Interviewer: How does a small binder grip a site that mixes exposed strand edges, greasy side chains and scattered acids? The target is a fimbrial-type adhesion domain-containing protein from Providencia.

Target: MIMRKIIKGYKYLFPIAALIFSTPAVSYDAVFNVTGKVAAGTCSIKSSQTQNVNLGDHTIGANGFGQKIGSTTKDVQWELNFDCDANTIISVYLTGDNDPDNNTVLRLDSNNSAKGLGIETVANDGISIDWHALPFYRERSVTKAGRPAGPIKVLFKSRYKQTAAVVTPGPANGNLGIDISYN

Starting 68-residue minibinder: SLYAFINGNNGFIDYPPPGADGGEETPEERRRREEERERLRREAQPESEARFEALMRRAEERRRRRAQ

Folding the sequences together gives this model.
């Protein structure tokens, strides 16, 4: 090895001790372990880029929707289909015009829309058997770790949710984006 | 990235139709209600399309930034 055993003879003051202590951390093995990540798997998404989920028509009244803040209409289930490497975790990140007072609720598209409600989407987090509302602008896992390679079906449920004391009639449509990541 | 329409142009919230015996509406009442729904849907459609297009543009921008 032709490397010099000492640093260049300048700035003799303290660089020798300081430089010696700083260099061992650059070892080849330490660089490999800095992220703490296993090599990420990936998936092919098999579902269409555009998904149309029909929540249907609903009525306001004593036997219908609109009686209490937090009430929802019946869930409508929908799904995304993937073909994945083994041990791949799928995560989703909702985007769109969320209700500023209810971070799991999508606002309806139009000023002429029904008022006092929005659209809520729930998913399983891949860990528990429970369904949880997906917050906007926060990543959430939707599969368990440790799955074998092959097809994965991710289930969602969407519904209208009352956000104000009074619900008024009108069109009730919304658009959201889903960014998908694989880990 | 994936883009989703939730309820496209098909969702509607309304008051119950006027009652007939047993709570059913006449064919003429149904036709008027459906025509009014279609009018309201058409009036809302430009804003819905604009929101979808904005989602598409922002998702494309995010995809490009991640690829860099």
């Amino acid at each position: 090895m032709i490397m010099r055993k000492i640093i260049k003879g300048y700035k003799y003051l303290f660089p020798i001790a300081a430089l010696i202590f700083s260099t061992p951390a650059v070892s080849y093995d330490a660089v490999f372990n800095v992220t703490g990540k296993v090599a990420a798997g990936t998936c092919s998404i098999k579902s269409s880029q555009t998904q149309n989920v029909n929540l249907g028509d609903h009525t306001i009244g004593a036997n219908g929707f609109g009686q209490k803040i937090g009430s929802t209409t019946k869930d409508v289930q929908w799904e995304l289909n993937f073909d994945c490497d083994a041990n791949t975790i799928i995560s989703v990140y909702l985007t769109g015009d969320n209700d500023p007072d209810n971070n799991t609720v999508l606002r309806l598209d139009s000023n002429n829309s029904a008022k006092g409600l929005g659209i809520e989407t729930v998913a399983n987090d891949g860990i528990s058997i429970d369904w949880h509302a997906l917050p906007f602008y926060r990543e959430r896992s939707v599969t368990k770790a440790g799955r074998p390679a092959g097809p994965i079906k991710v289930l969602f449920k969407s519904r209208y949710k009352q956000t104000a004391a009074v619900v008024t009639p009108g069109p009730a449509n919304g658009n959201l984006g889903i960014d998908i990541s694989y880990n | 990235s994936l883009y989703a329409f939730i309820n496209g142009n098909n969702g509607f919230i309304d008051y119950p139709p006027p009652g007939a015996d047993g709570g059913e509406e006449t064919p003429e009442e149904r036709r008027r209600r459906e025509e009014e729904r279609e009018r309201l849907r058409r009036e809302a459609q430009p804003e819905s399309e604009a929101r979808f297009e904005a989602l598409m543009r922002r998702a494309e921008e995010r995809r490009r930034r991640r690829a860099q």

Designer: It lays two strands along the target's backbone and a helix alongside. Every structure and outcome here is computed, not measured. Each candidate is compared with the incumbent, the best design so far.

Interviewer: How do I13->S and P16->T affect recognition of the target?

Designer: Predicted recognition suffers badly, and no reliable pose emerges. Binder I13 sits in the second strand among target residues including I60, L117 and Y160, while loop residue P16 rests on target T59. Small, polar serine probably cannot fill that greasy pocket, though either edit could be responsible.

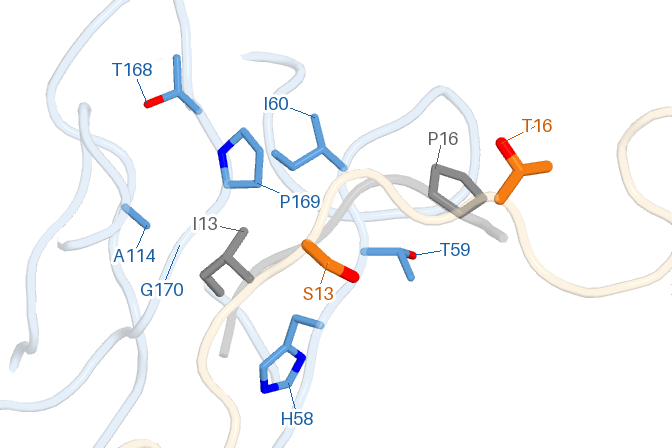
I13->S and P16->T, overlaid on the earlier pose near target T59, I60 and A114, with old side chains gray, new ones orange and target residues blue. In every panel, a dashed line is a polar contact in that particular model; the text counts only contacts that most of the models share.

Interviewer: Do D14->E and R62->E improve binding?

Designer: No, the prediction is roughly neutral. Position 14 keeps its backbone hydrogen bonds to target H58 and I60. Helix position 62 loses its salt bridge to target D179, which therefore seems dispensable.

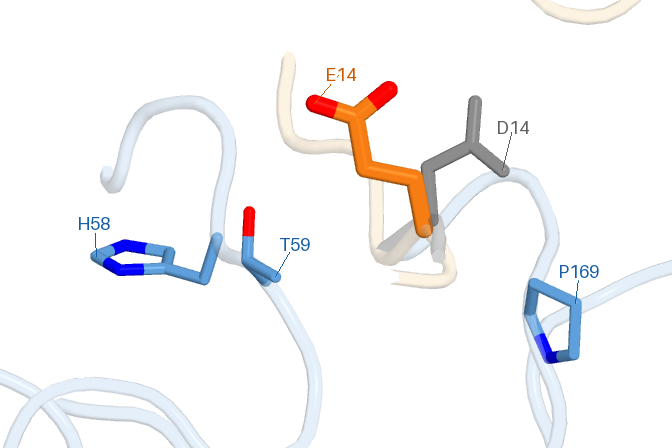
D14->E beside target H58, T59 and P169.

Interviewer: Does the candidate with F5->M and E47->L retain less affinity than the incumbent?

Designer: Yes, far less in the prediction. M5 still pairs with the target's backbone from the first strand. On the helix, leucine touches target N175 but cannot make glutamate's hydrogen bonds to target S110 and N111, and binder S48 loses its bonds too. That polar loss is a plausible cause, but neither edit is isolated.

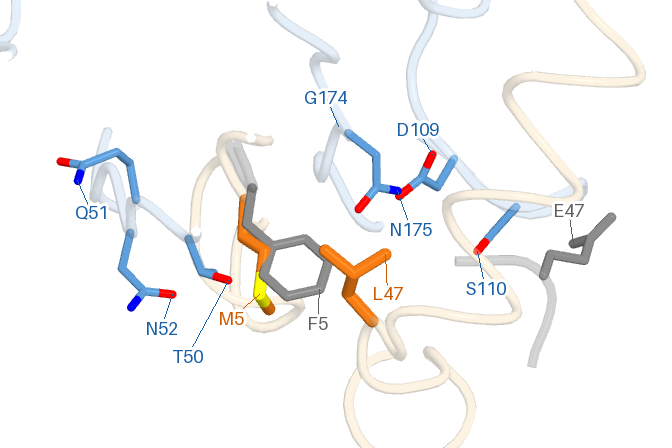
F5->M and E47->L with target Q51, S110 and N175.

Interviewer: What does L2->F do to affinity?

Designer: It leaves predicted affinity alone. Near the first strand's tip, phenylalanine keeps leucine's contact with target I45 and adds packing and a backbone bond to target I180, without evident benefit.

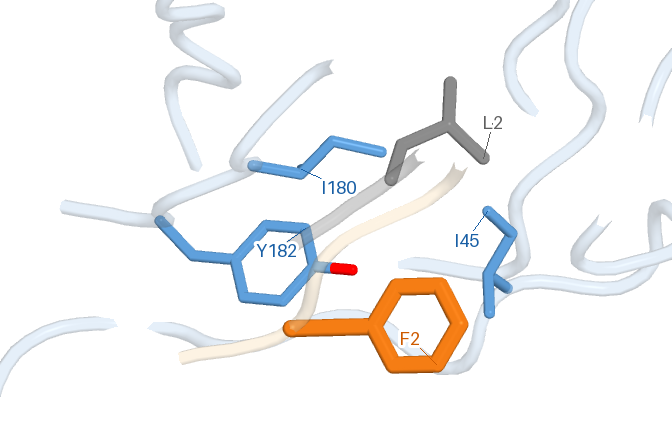
L2->F near target I45 and I180, with the old binder overlaid on the new pose.

Interviewer: Say what A44->Y does to the interaction.

Designer: It loosens the modelled interaction. The helix's alanine rests on target P171. Tyrosine also reaches target S110 and S113, but binder E47 loses its bond to target N111. The ring may crowd that loop.

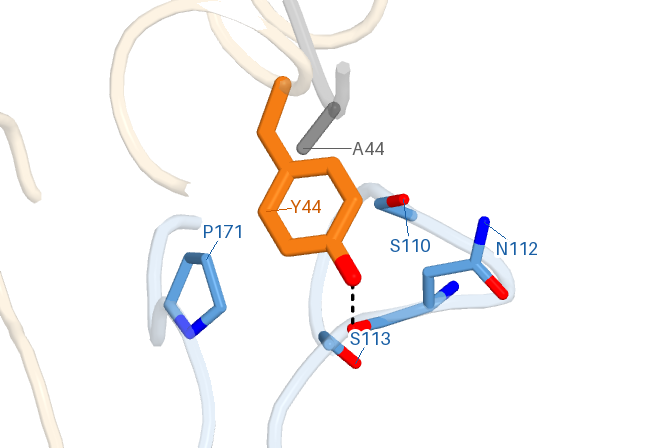
A44->Y beside target S110, S113 and P171.

Interviewer: Does L2->I reduce affinity?

Designer: No, expected affinity stays as is. Isoleucine keeps target I45, adds Q49 and L80, and bonds to the backbone of target I178. This position seems to accept varied greasy shapes.

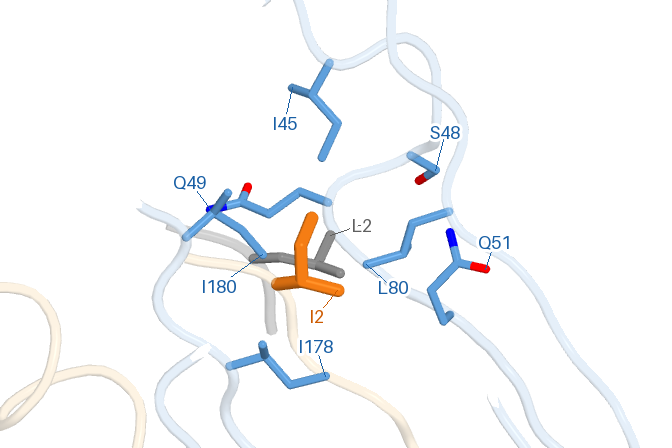
L2->I among target I45, Q49, L80 and I178.

Interviewer: What is the effect of Y3->F and N7->Q on recognition?

Designer: Predicted recognition improves, and this candidate becomes the incumbent. Losing its hydroxyl, the ring at 3 moves from target Q49 to D179. Q7 keeps the backbone bond to target V53, adds one to Q51 and lies against N52. The first strand may be seated better, though I cannot credit either edit alone.

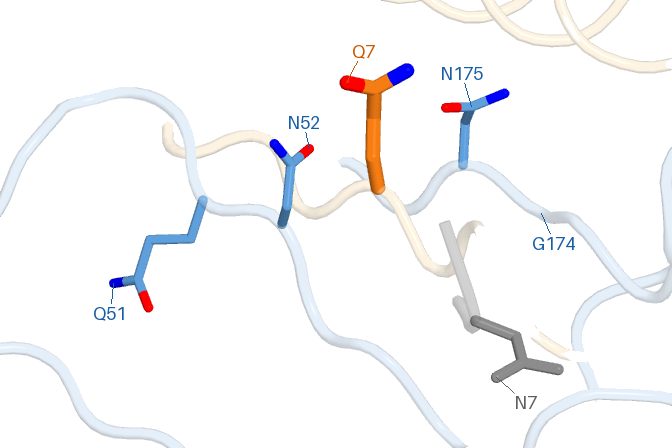
N7->Q near target Q51 and N52, with the old binder overlaid on the new pose.

Interviewer: Does G8->F improve binding?

Designer: Yes, the prediction improves, so the edit carries forward. This first-strand position keeps its backbone bond to target G174, and the ring enters a hydrophobic pocket including target V53, L55, L106, I119 and L176. Burial may contribute, as may replacing flexible glycine with a residue better suited to a strand.

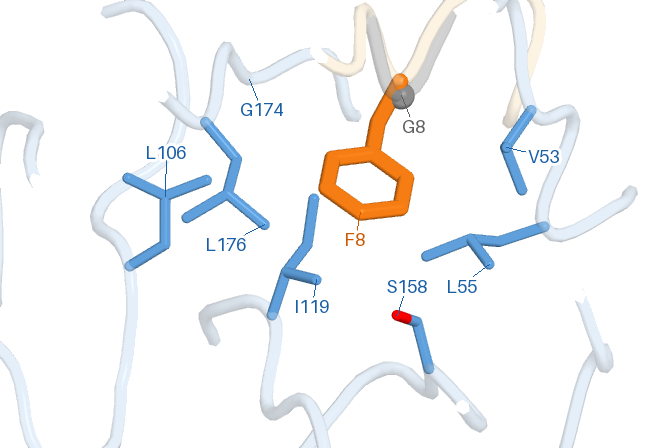
G8->F among target V53, L55, L106, I119 and L176.

Interviewer: Does the I6->K and N9->Q candidate retain less affinity?

Designer: No, it is predicted to retain about the same. Lysine loses isoleucine's contact with target V53 but still lies against W78 and L176 and hydrogen-bonds to Q51. Its long hydrocarbon stem probably stands in for isoleucine. In the binder's loop, Q9 preserves the backbone bond to target V53.

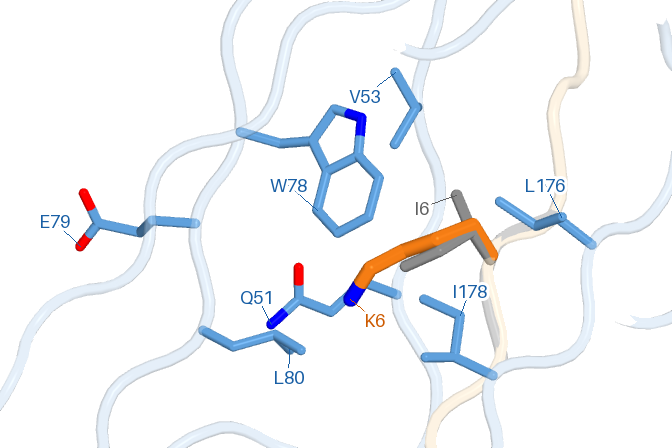
I6->K among target Q51, W78 and L176.

Interviewer: What do L2->F and A4->F do to affinity?

Designer: They leave computed affinity much as it is. F2 trades side-chain contact with target I180 for Q49. F4 extends beyond alanine's partner, target L80, to I45, F82 and I180, among others. Both keep their backbone bonds, and the extra packing brings no clear gain.

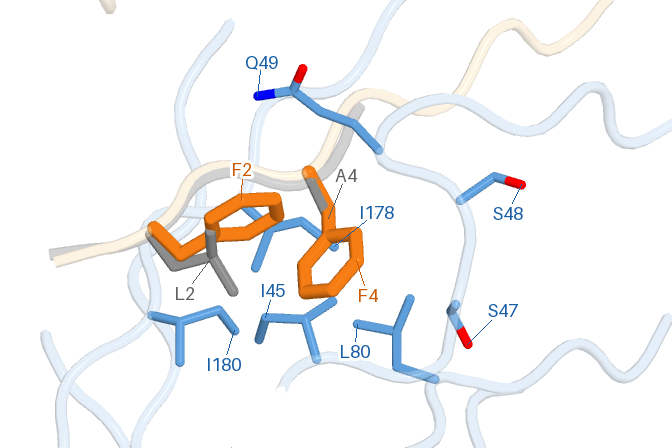
A4->F and L2->F near target I45, L80 and I180.

Interviewer: Say what L2->M and F12->Y do to the interaction.

Designer: Nothing notable; the modelled interaction holds. M2 still touches target I45. In the second strand, Y12 lies on target G170 and P171 just as phenylalanine does, and its hydroxyl finds no target partner.

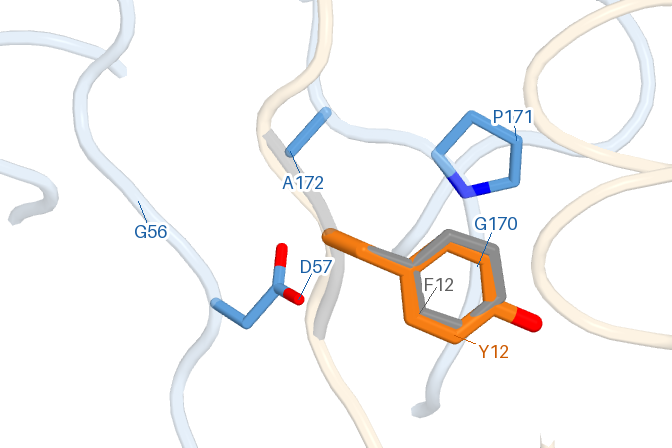
F12->Y beside target G170 and P171.

Interviewer: Do I6->V and S48->R reduce affinity?

Designer: No, predicted affinity is about level. The smaller valine keeps isoleucine's partners. On the helix, R48 exchanges a backbone bond to target N175 for a salt bridge with D109, while some first-strand packing disappears. Gains and losses may cancel.

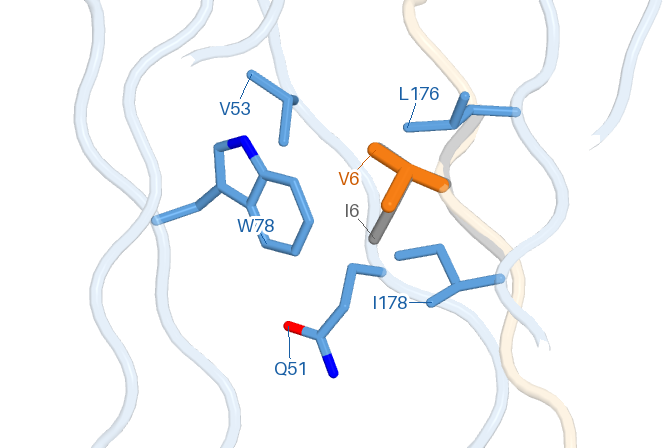
I6->V among target Q51, V53, W78 and L176.

Interviewer: How do F8->M and A44->V affect recognition?

Designer: Predicted recognition looks essentially the same. Methionine stays against target I119 and L176, gaining W78 but leaving V53, L55 and L106, so an aromatic ring seems unnecessary. Valine keeps target P171 and adds S110 and N112, suggesting room for modest growth at 44.

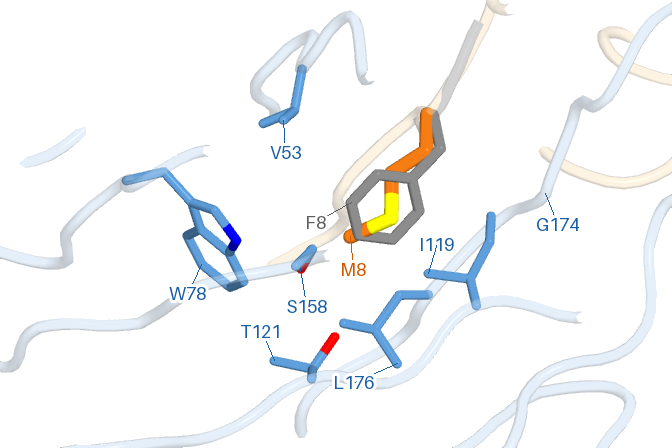
F8->M near target W78, I119 and L176.

Interviewer: Do S1->A and R51->Q improve binding?

Designer: No, they are roughly neutral in the prediction. Either residue at the binder's tip only grazes target I180. Helix residue Q51 still touches target D109 but lacks arginine's salt bridges to D97 and D109. Those bridges may be worth little in competition with water.

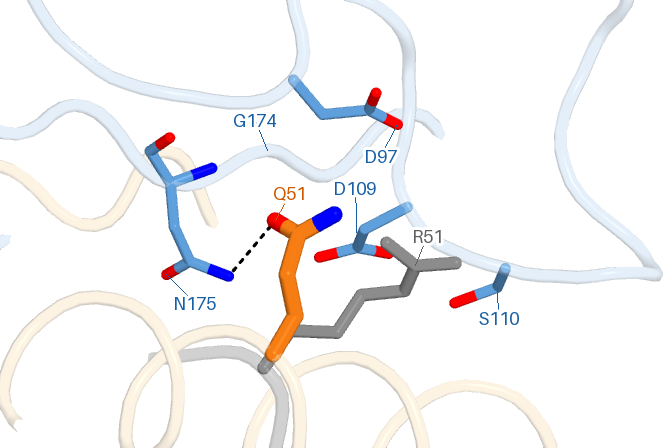
R51->Q near target D97 and D109.

Interviewer: Does the D14->I and A44->W candidate retain less affinity?

Designer: Yes, much less is predicted. I14 keeps its backbone bonds, but W44 leaves target P171 for D109. Binder R41 loses its bridge to target D57, although R33 forms one, and binder I13 loses target H58. Given the tyrosine result, I suspect bulk at 44 disturbs the helix, but D14->I may share the blame.

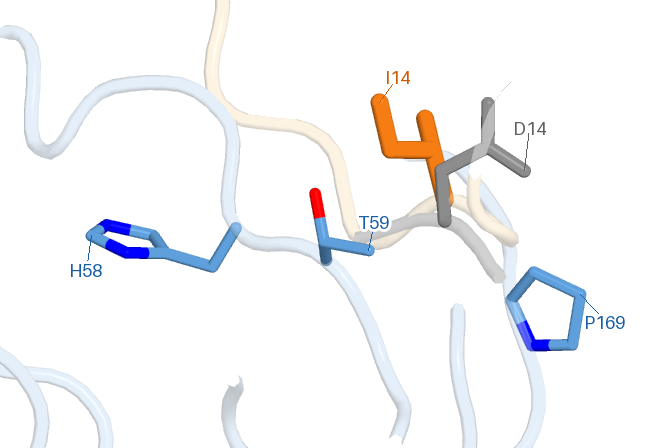
D14->I beside target H58, T59 and P169.

Interviewer: What does F8->A do to affinity?

Designer: It leaves predicted affinity about unchanged. Alanine keeps the backbone bond to target G174 but packs only against target L55. Filling the pocket therefore seems optional, and the gain over glycine may come largely from a steadier strand.

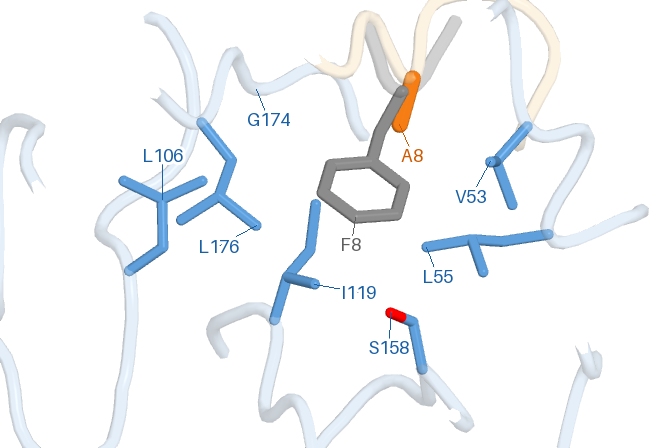
F8->A among target V53, L55, I119 and G174.

Interviewer: Which design is best overall?

Designer: The incumbent carrying Y3->F, N7->Q and G8->F. It has a confidently modelled interface and is predicted to bind far better than the start.

Final design: SLFAFIQFNNGFIDYPPPGADGGEETPEERRRREEERERLRREAQPESEARFEALMRRAEERRRRRAQ

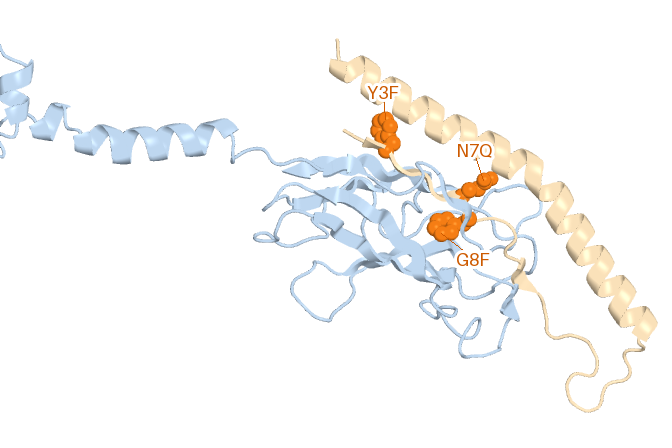
The final complex, with the target pale blue, the binder pale orange and side chains that differ from the start as orange spheres.

Interviewer: What does this target want from a binder?

Designer: The predictions favor backbone pairing along binder positions 2 to 8 and 12 to 14. They favor F3 and Q7 together, and a side chain at 8, where phenylalanine, methionine and alanine all serve. Positions 2, 4 and 6 accept varied side chains with hydrocarbon to bury, and 12 accepts phenylalanine or tyrosine.

On evidence from paired edits, keep a greasy side chain at 13 for the pocket around target I60 and L117, and a hydrogen-bonding one at 47 for the target's S110 loop. The salt bridges from binder 51 and 62 appear optional. Keep 44 small against target P171, and avoid large rings there and glycine at 8.